# Substitutions in a minibinder against a DUF982 protein

The target is a DUF982 domain-containing protein from Phyllobacteriaceae.

Target sequence: MTAKAFSRPIFVKDEDQTIREIACITDALEFLTKWPENRRGPIHNTAVRACQAAREGRLTVDGARNAFAGFARSVRIREAGPVSVEPWMITPKRGRMPI

Starting binder: SKSRAEIFFEYMVKFLVSKGVSEDEAKRIVRKIFSKGYIPVTEEELEKMSDEDLKKFARAIIEEFVEEFHEKYGIGDPKAFIKFFEEKFEKLEQ

Modelled complex:
């Protein structure tokens, strides 16, 4: 099984406010599967289908990445990566980016 | 009457124009995004989306491209943004 790597990782805010790195199709599907069923809508479902299709070679990995990013932004969990976030903008309970 | 896909296309164009891209260039870019497979939705899926979902999803996709552009070019202008898409599309043509 091939975990198709994204050209750029996607950082999302998890339910506990932890920043999580989504770096490949497998990571995206794991996150989407954990998303609460009562908060799944057509955009969530599109992201799942796109990631499944890309895993099976029926869609580009970039296409699936765009679908997942679209989902993440639509539910307002998309975060800038640690490199583009100043340390003071990260909550005290989150890990600090290594230097 | 317009299909859901046409409405989605129009939202994407609108959001590009809001970033300073001319309407003609925005339409050209969105057509390329569709033809190169960057739009991962089917017509069946779009038919399941409300107008608010279509707007929200279209905005989200455009904002993701804007974020990629900013990561590569820093703060730029509409000409640089158009060039970013041209370079991206050239890679896919190979």
């Amino acid at each position: 099984m091939t975990a198709k790597a994204f050209s750029r990782p996607i950082f999302v805010k998890d339910e506990d406010q932890t920043i999580r790195e989504i770096a490949c199709i497998t990571d995206a599907l794991e996150f989407l599967t954990k998303w609460p069923e009562n908060r799944r809508g057509p955009i969530h479902n599109t992201a799942v289908r796109a990631c499944q299709a890309a895993r099976e070679g029926r869609l580009t990995v970039d296409g699936a990445r765009n679908a997942f990013a679209g989902f993440a932004r639509s539910v307002r969990i998309r975060e800038a990566g640690p490199v583009s976030v100043e340390p003071w903008m990260i909550t005290p309970k989150r890990g600090r980016m290594p230097i | 009457s317009k299909s859901r896909a046409e409405i989605f296309f129009e939202y994407m164009v609108k959001f590009l124009v809001s970033k300073g891209v001319s309407e003609d260039e925005a339409k050209r870019i969105v057509r390329k995004i569709f033809s190169k497979g960057y739009i991962p939705v089917t017509e069946e899926e779009l038919e399941k989306m409300s107008d608010e979902d279509l707007k929200k999803f279209a905005r989200a996709i455009i904002e993701e491209f804007v974020e990629e552009f900013h990561e590569k070019y820093g703060i730029g202008d509409p000409k640089a943004f158009i060039k970013f898409f041209e370079e991206k599309f050239e890679k896919l043509e190979q």

Every structure and binding effect described here is predicted by computation rather than measured.

## Trial 1: E45W + E68G

Binder E45 rests against target T46 and forms a salt bridge with R49, while binder E68 pairs with target R8. How do E45W + E68G affect the predicted favourability of binding?

It falls sharply. W45 reaches target T46, R49, A50 and A53, but G68 hardly meets R8 and the binder shifts. The added surface apparently cannot replace the lost charge pairing.

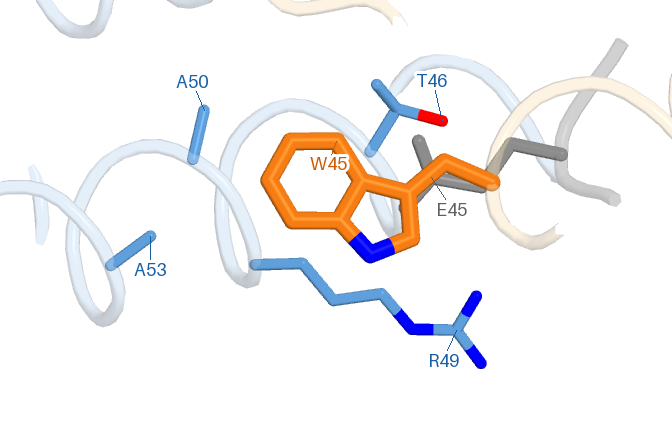
E45W beside target T46, R49, A50 and A53, with the old side chain gray, the new one orange and target residues blue. Here and below, any dashes link polar atoms that lie close in one sampled model; a bond that most other predictions lack is treated as absent in the text.

## Trial 2: E45N + A60D

Binder E45 pairs with target R49, and binder A60 lies against target G70 and R73. Does E45N + A60D outperform the parent sequence in predicted binding?

No, it underperforms badly. N45 keeps target T46 but loses R49, and D60 adds a hydrogen bond to the target's S74 backbone. The missing salt bridge or crowding at position 60 could be responsible.

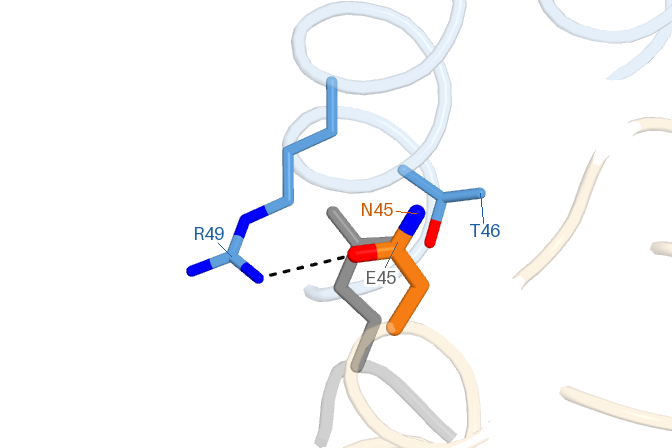
E45N with target T46 and R49.

## Trial 3: D53E + E63Q

Binder D53 grazes target P42 and I43, and binder E63 leans on target R73. With D53E + E63Q, is the modelled complex more or less stable?

About equally stable, so the parent sequence stays. The longer E53 packs against target P42 and I43, and Q63 keeps R73. The binder shifts and its E64 loses the salt bridge to target R8, so gains and losses may cancel.

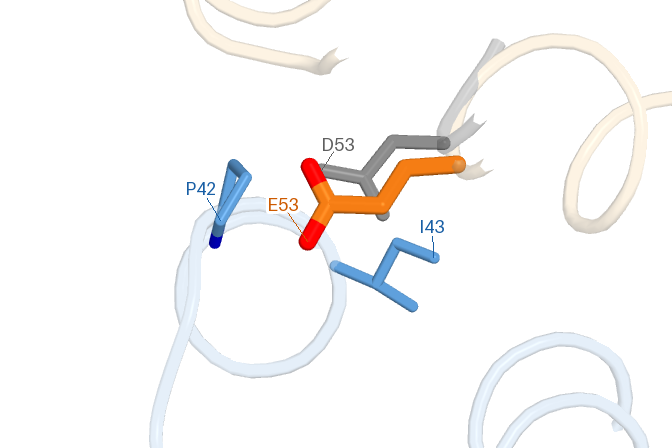
D53E with target P42 and I43.

## Trial 4: E64M + E68Y

Binder E64 touches target A69 and forms salt bridges with R8, R65, R73 and R78; binder E68 also pairs with target R8. Is predicted binding weaker or stronger with E64M + E68Y?

Much weaker, and no reliable binding arrangement emerges. Neutral side chains probably leave this arginine cluster without the negative charge it needs.

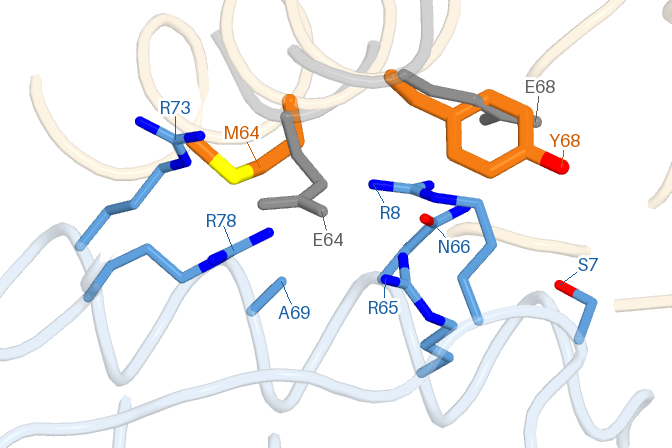
E64M + E68Y laid onto the parent's pose, near target R8, R65, R73 and R78.

## Trial 5: V41N + A60Y

Binder V41 touches target T46, and binder A60 meets target G70 and R73. Is predicted binding better after V41N + A60Y, or not?

It is worse. N41 finds no steady partner. Y60 extends to target S74, but binder E63 loses target R73 and binder E64 loses target R8. The bulky ring may disturb its neighbours.

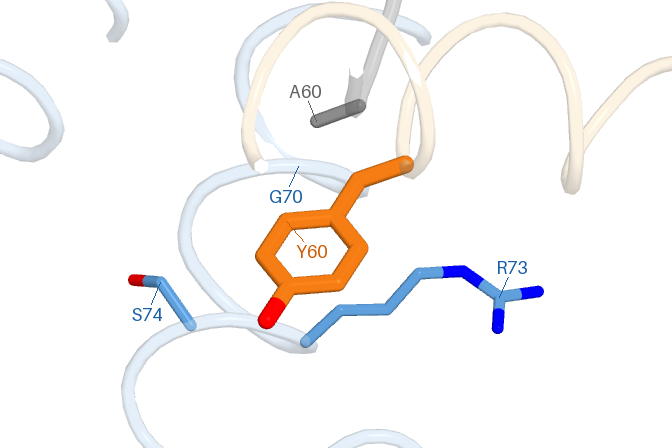
A60Y with target G70, R73 and S74.

## Trial 6: E45D + E64Y

Binder E45 pairs with target R49, and binder E64 with the target's arginine cluster. What do E45D + E64Y do to the computed favourability of binding?

It drops steeply, leaving the binder's placement uncertain. Aspartate keeps the charge with less reach, while tyrosine removes it, so both sites may suffer.

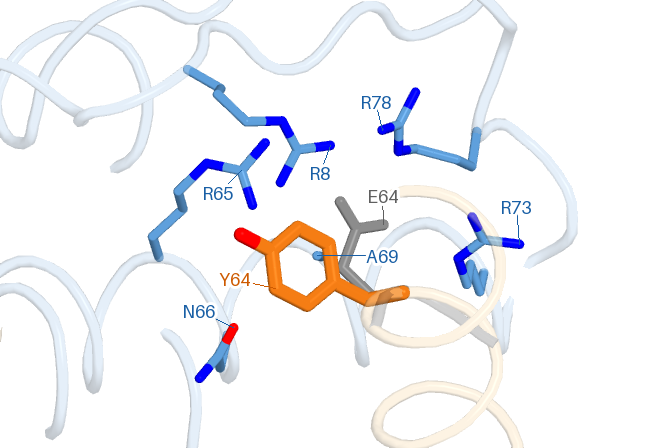
E64Y laid onto the parent's pose, near target R8, R65, R73 and R78.

## Trial 7: K56D + E63P

Binder K56 touches target S74, and binder E63 touches target R73. Is K56D + E63P predicted to outperform the parent sequence?

No, it falls far short. The binder shifts, with D56 only brushing target I43 and P63 scarcely reaching R73. Proline lacks a backbone NH and may distort the binder's fourth helix, which carries much of the interface.

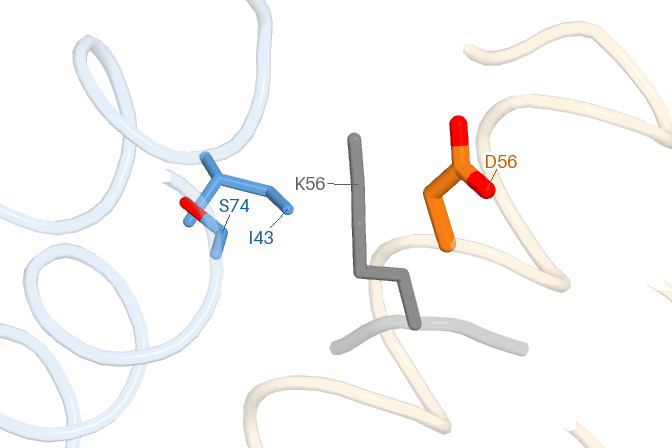
K56D with target I43 and S74.

## Trial 8: F57L + E64Q

Binder F57 packs against target I43, T46 and G70, and binder E64 pairs with the arginine cluster. Would F57L + E64Q make the predicted complex more or less stable?

Far less stable, with no dependable pose. Glutamine has glutamate's shape without its charge, and leucine offers less surface than phenylalanine. Either loss could matter.

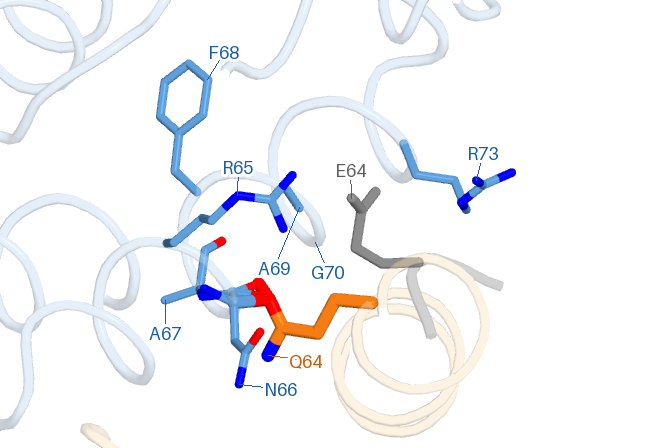
E64Q with target R65, N66, A69 and R73.

## Trial 9: D53Y + E67V

Binder D53 lightly touches target P42 and I43, as binder E67 does target R73 and A80. Weaker or stronger in the model: the binder with D53Y + E67V?

Much weaker. Y53 packs against target P42 and I43, V67 skims R73 and V85, and the binder moves. These contacts do not readily explain so large a loss.

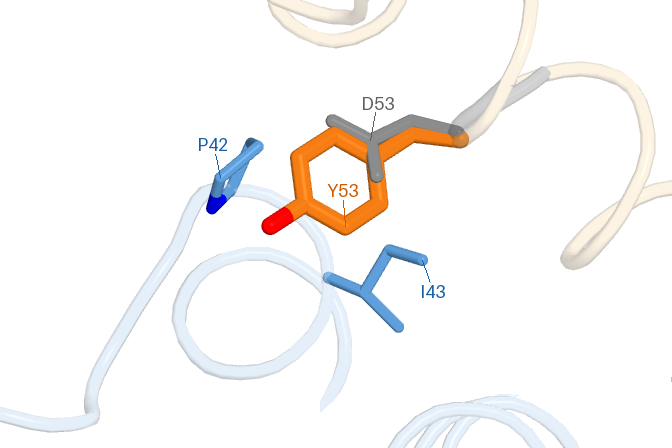
D53Y with target P42 and I43, the old binder laid onto the new pose.

## Trial 10: E45Q + E64G

Binder E45 and E64 supply negative charge to target R49 and the arginine cluster, respectively. Is computed binding better after E45Q + E64G?

No, it is far worse, and the binder has no convincing placement. Neither replacement can form a salt bridge, and glycine may also loosen the helix.

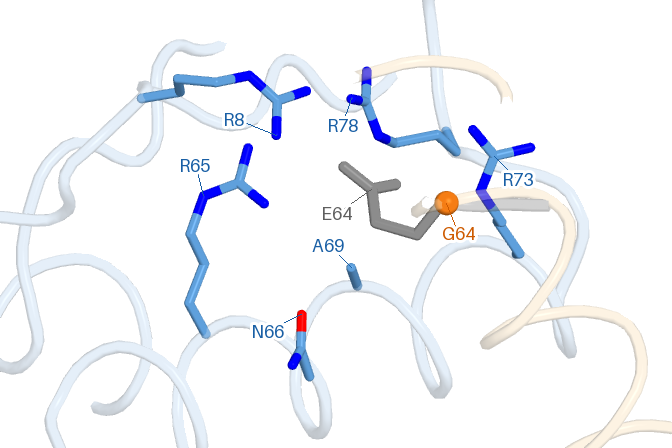
E64G laid onto the parent's pose, near target R8, R65, R73 and R78.

## Trial 11: F57M + F65W

Binder F57 covers target I43, T46 and G70, while binder F65 just reaches target N66. How does the predicted favourability of binding respond to F57M + F65W?

It goes down. The binder shifts, M57 touches target A67 instead, and W65 still only grazes N66. As with leucine, the aromatic ring's broad packing surface may be missed.

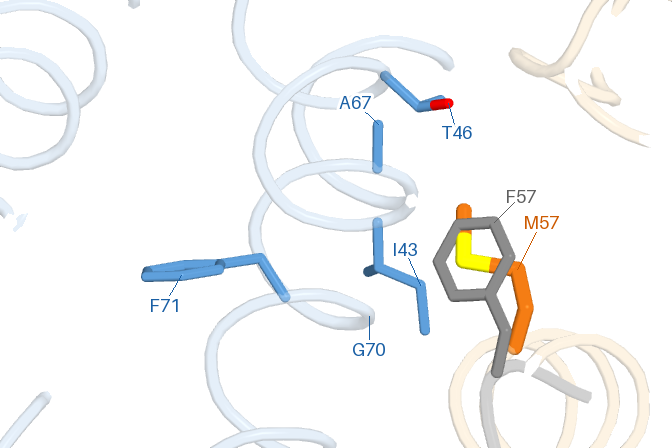
F57M with target I43, T46, A67 and G70.

## Trial 12: A60S + E68K

Binder A60 sits against target G70 and R73, and binder E68 pairs with target R8. Does A60S + E68K beat the parent sequence in modelled binding?

No, it does much worse. S60 adds a hydrogen bond to the target's S74 backbone, but K68 brings positive charge close to target R65 and the binder shifts. Repulsion is a plausible cause, although serine may contribute.

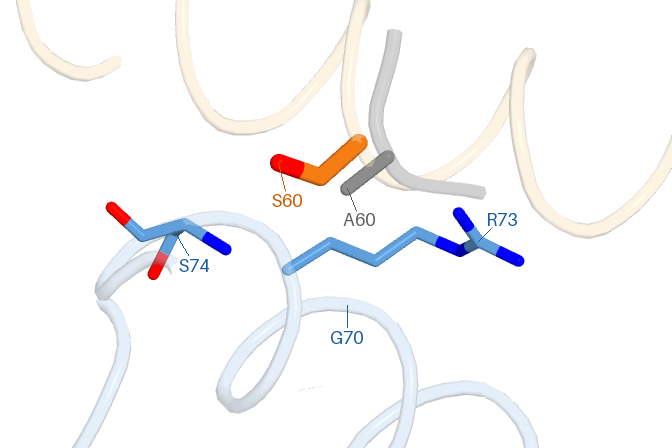
A60S with target G70, R73 and S74.

## Trial 13: D53S + K56R

Binder D53 brushes target P42 and I43, and binder K56 rests on target S74. With D53S + K56R, is the complex expected to be more or less stable?

Much less stable, and its arrangement is uncertain. The modest original contacts do not explain this, particularly since arginine preserves lysine's charge.

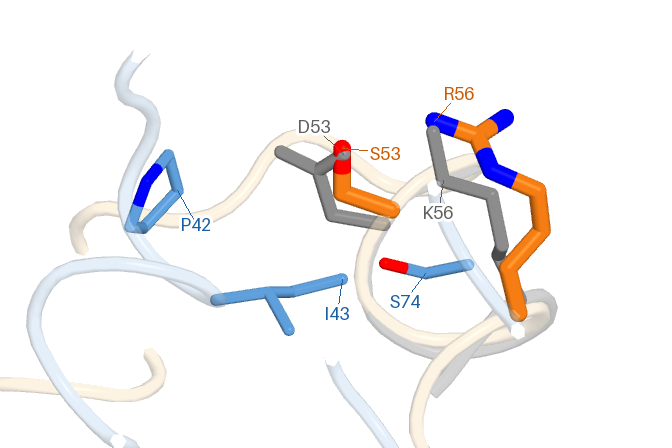
D53S + K56R laid onto the parent's pose, near target P42, I43 and S74.

## Trial 14: P40L + T42Q

In a binder loop, P40 packs against target L59 and G63, and T42 grazes target R49. Is predicted binding weaker or stronger with P40L + T42Q?

Weaker. Both new residues touch target R49, and L40 makes a backbone hydrogen bond to it while keeping L59. However, binder E64 and E68 lose their salt bridges to target R8. Removing proline's rigidity may alter how the binder sits.

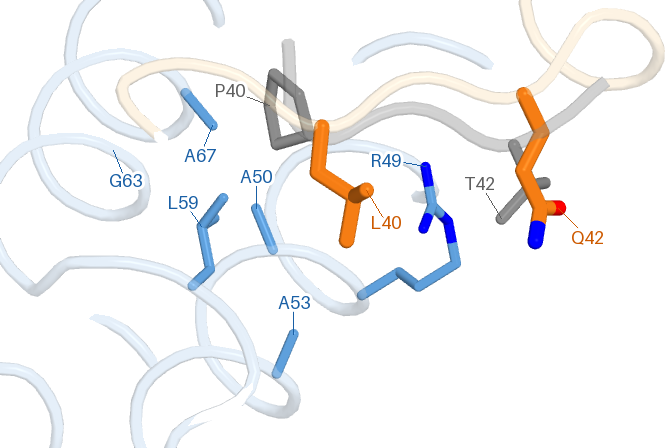
P40L + T42Q with target R49, L59 and G63.

## Trial 15: E45S + D53Y

Binder E45 contacts target T46 and R49, and binder D53 sits at the edge of target P42 and I43. Does predicted binding improve after E45S + D53Y, or not?

It gets far worse, with no trustworthy pose. Serine cannot replace the salt bridge, but D53Y also accompanies the loss in trial 9, so either substitution could be responsible.

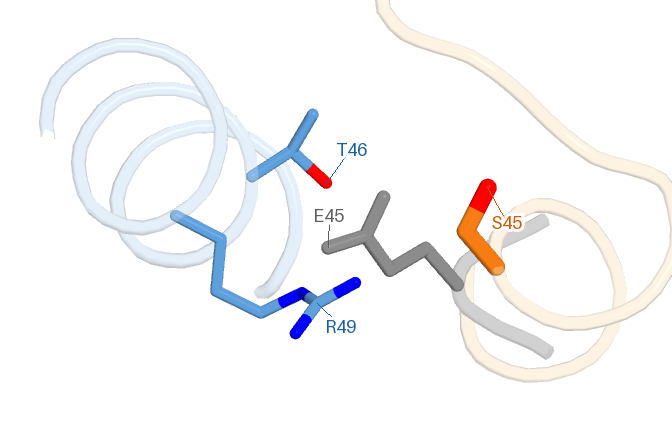
E45S laid onto the parent's pose, near target T46 and R49.

## Trial 16: Y38L + D77S

Binder Y38 touches target D62 and makes a backbone hydrogen bond to N66; binder D77 has no steady target contact. How do Y38L + D77S affect the predicted favourability of binding?

It goes up, and this variant becomes the parent sequence. L38 keeps the hydrogen bond but leaves target D62, while S77 still has no steady partner. Binder F65 now packs against target N66, and binder E67 pairs with target R73 and R78. The benefit may be indirect, and neither substitution can be credited alone.

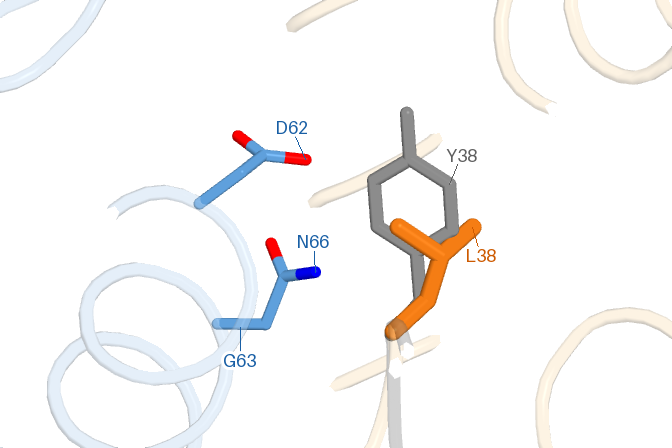
Y38L with target D62, G63 and N66.

## Trial 17: K56Y + E64Q

Binder K56 touches target S74, while binder E64 now meets target A69 and pairs with R65, R73 and R78. Is K56Y + E64Q predicted to outperform the parent sequence?

No, it underperforms heavily and cannot be placed reliably. Every variant lacking binder E64 shares that fate, suggesting its charge matters, though each carries another substitution too.

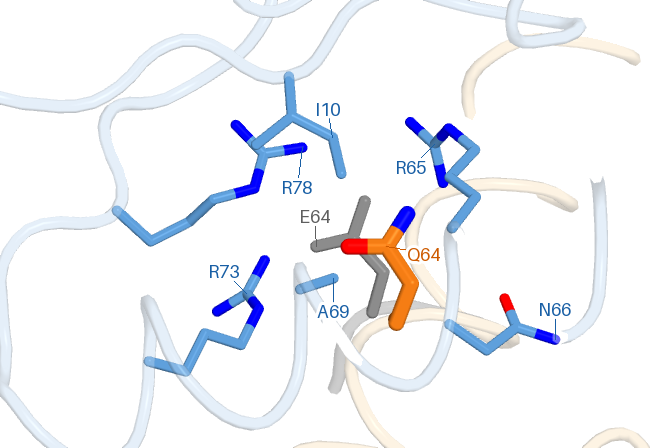
E64Q laid onto the parent's pose, near target R65, R73 and R78.

## Trial 18: A60G + E71Y

Binder A60 lies against target G70 and R73, and binder E71 packs against target R8 and forms a salt bridge with it. Do A60G + E71Y make the modelled complex more or less stable?

More stable, and both substitutions are kept. G60 only skims its neighbours, and Y71 packs against target R8. Binder E67 trades target R73 and R78 for R8, while binder F57 gains target A67 and binder K19 gains target I99. Glycine may allow a closer fit, and an aromatic ring suits arginine's flat charged group, but their contributions cannot be separated.

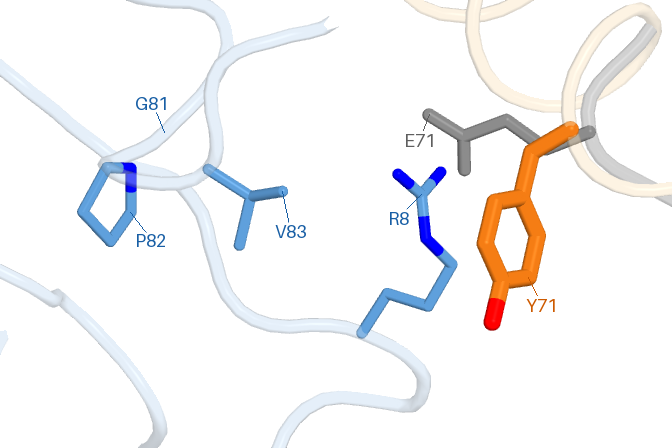
E71Y with target R8, G81, P82 and V83.

## What the target wants from a binder

The best design carries Y38L + A60G + E71Y + D77S. Its predicted binding is far better than the starting binder's, with a confidently modelled interface.

Final binder: SKSRAEIFFEYMVKFLVSKGVSEDEAKRIVRKIFSKGLIPVTEEELEKMSDEDLKKFARGIIEEFVEEFHYKYGIGSPKAFIKFFEEKFEKLEQ

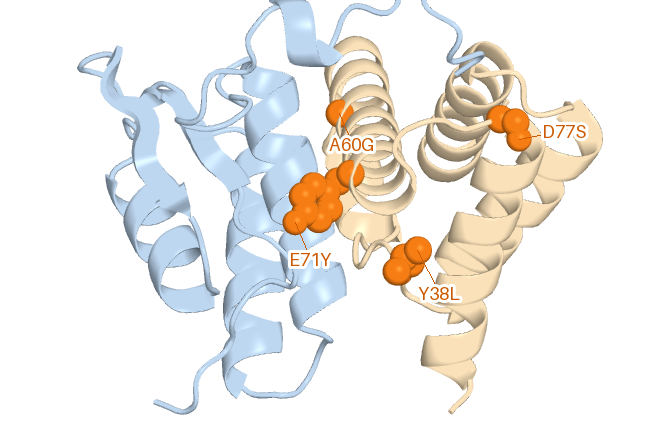
The whole final complex, with the target pale blue, the binder pale orange and side chains that differ from the start as orange spheres.

The predictions favor acidic side chains facing the target's arginines. Binder E64 pairs with target R65, R73 and R78, and binder E45 with target R49. Binder E63, E67 and E68 add salt bridges to target R73, R8 and R65, respectively, although E68 also lies near the like-charged target D62.

They also favor nonpolar packing: binder F57 against target I43, T46, A67 and G70, binder M49 against target P42 and I43, and binder P40 and V41 against target L59 and T46. At the edges, binder Y71 meets target R8, while binder F69, P78 and F81 gather around target I99. Binder position 60 seems to suit a very small residue, and position 38 keeps its backbone hydrogen bond to target N66 with leucine.

The predictions discourage replacing binder E45, K56, F57 or E64, enlarging position 60, placing proline in the interface helix, and bringing positive charge near target R65. Because every trial changes two positions, these preferences remain inferences.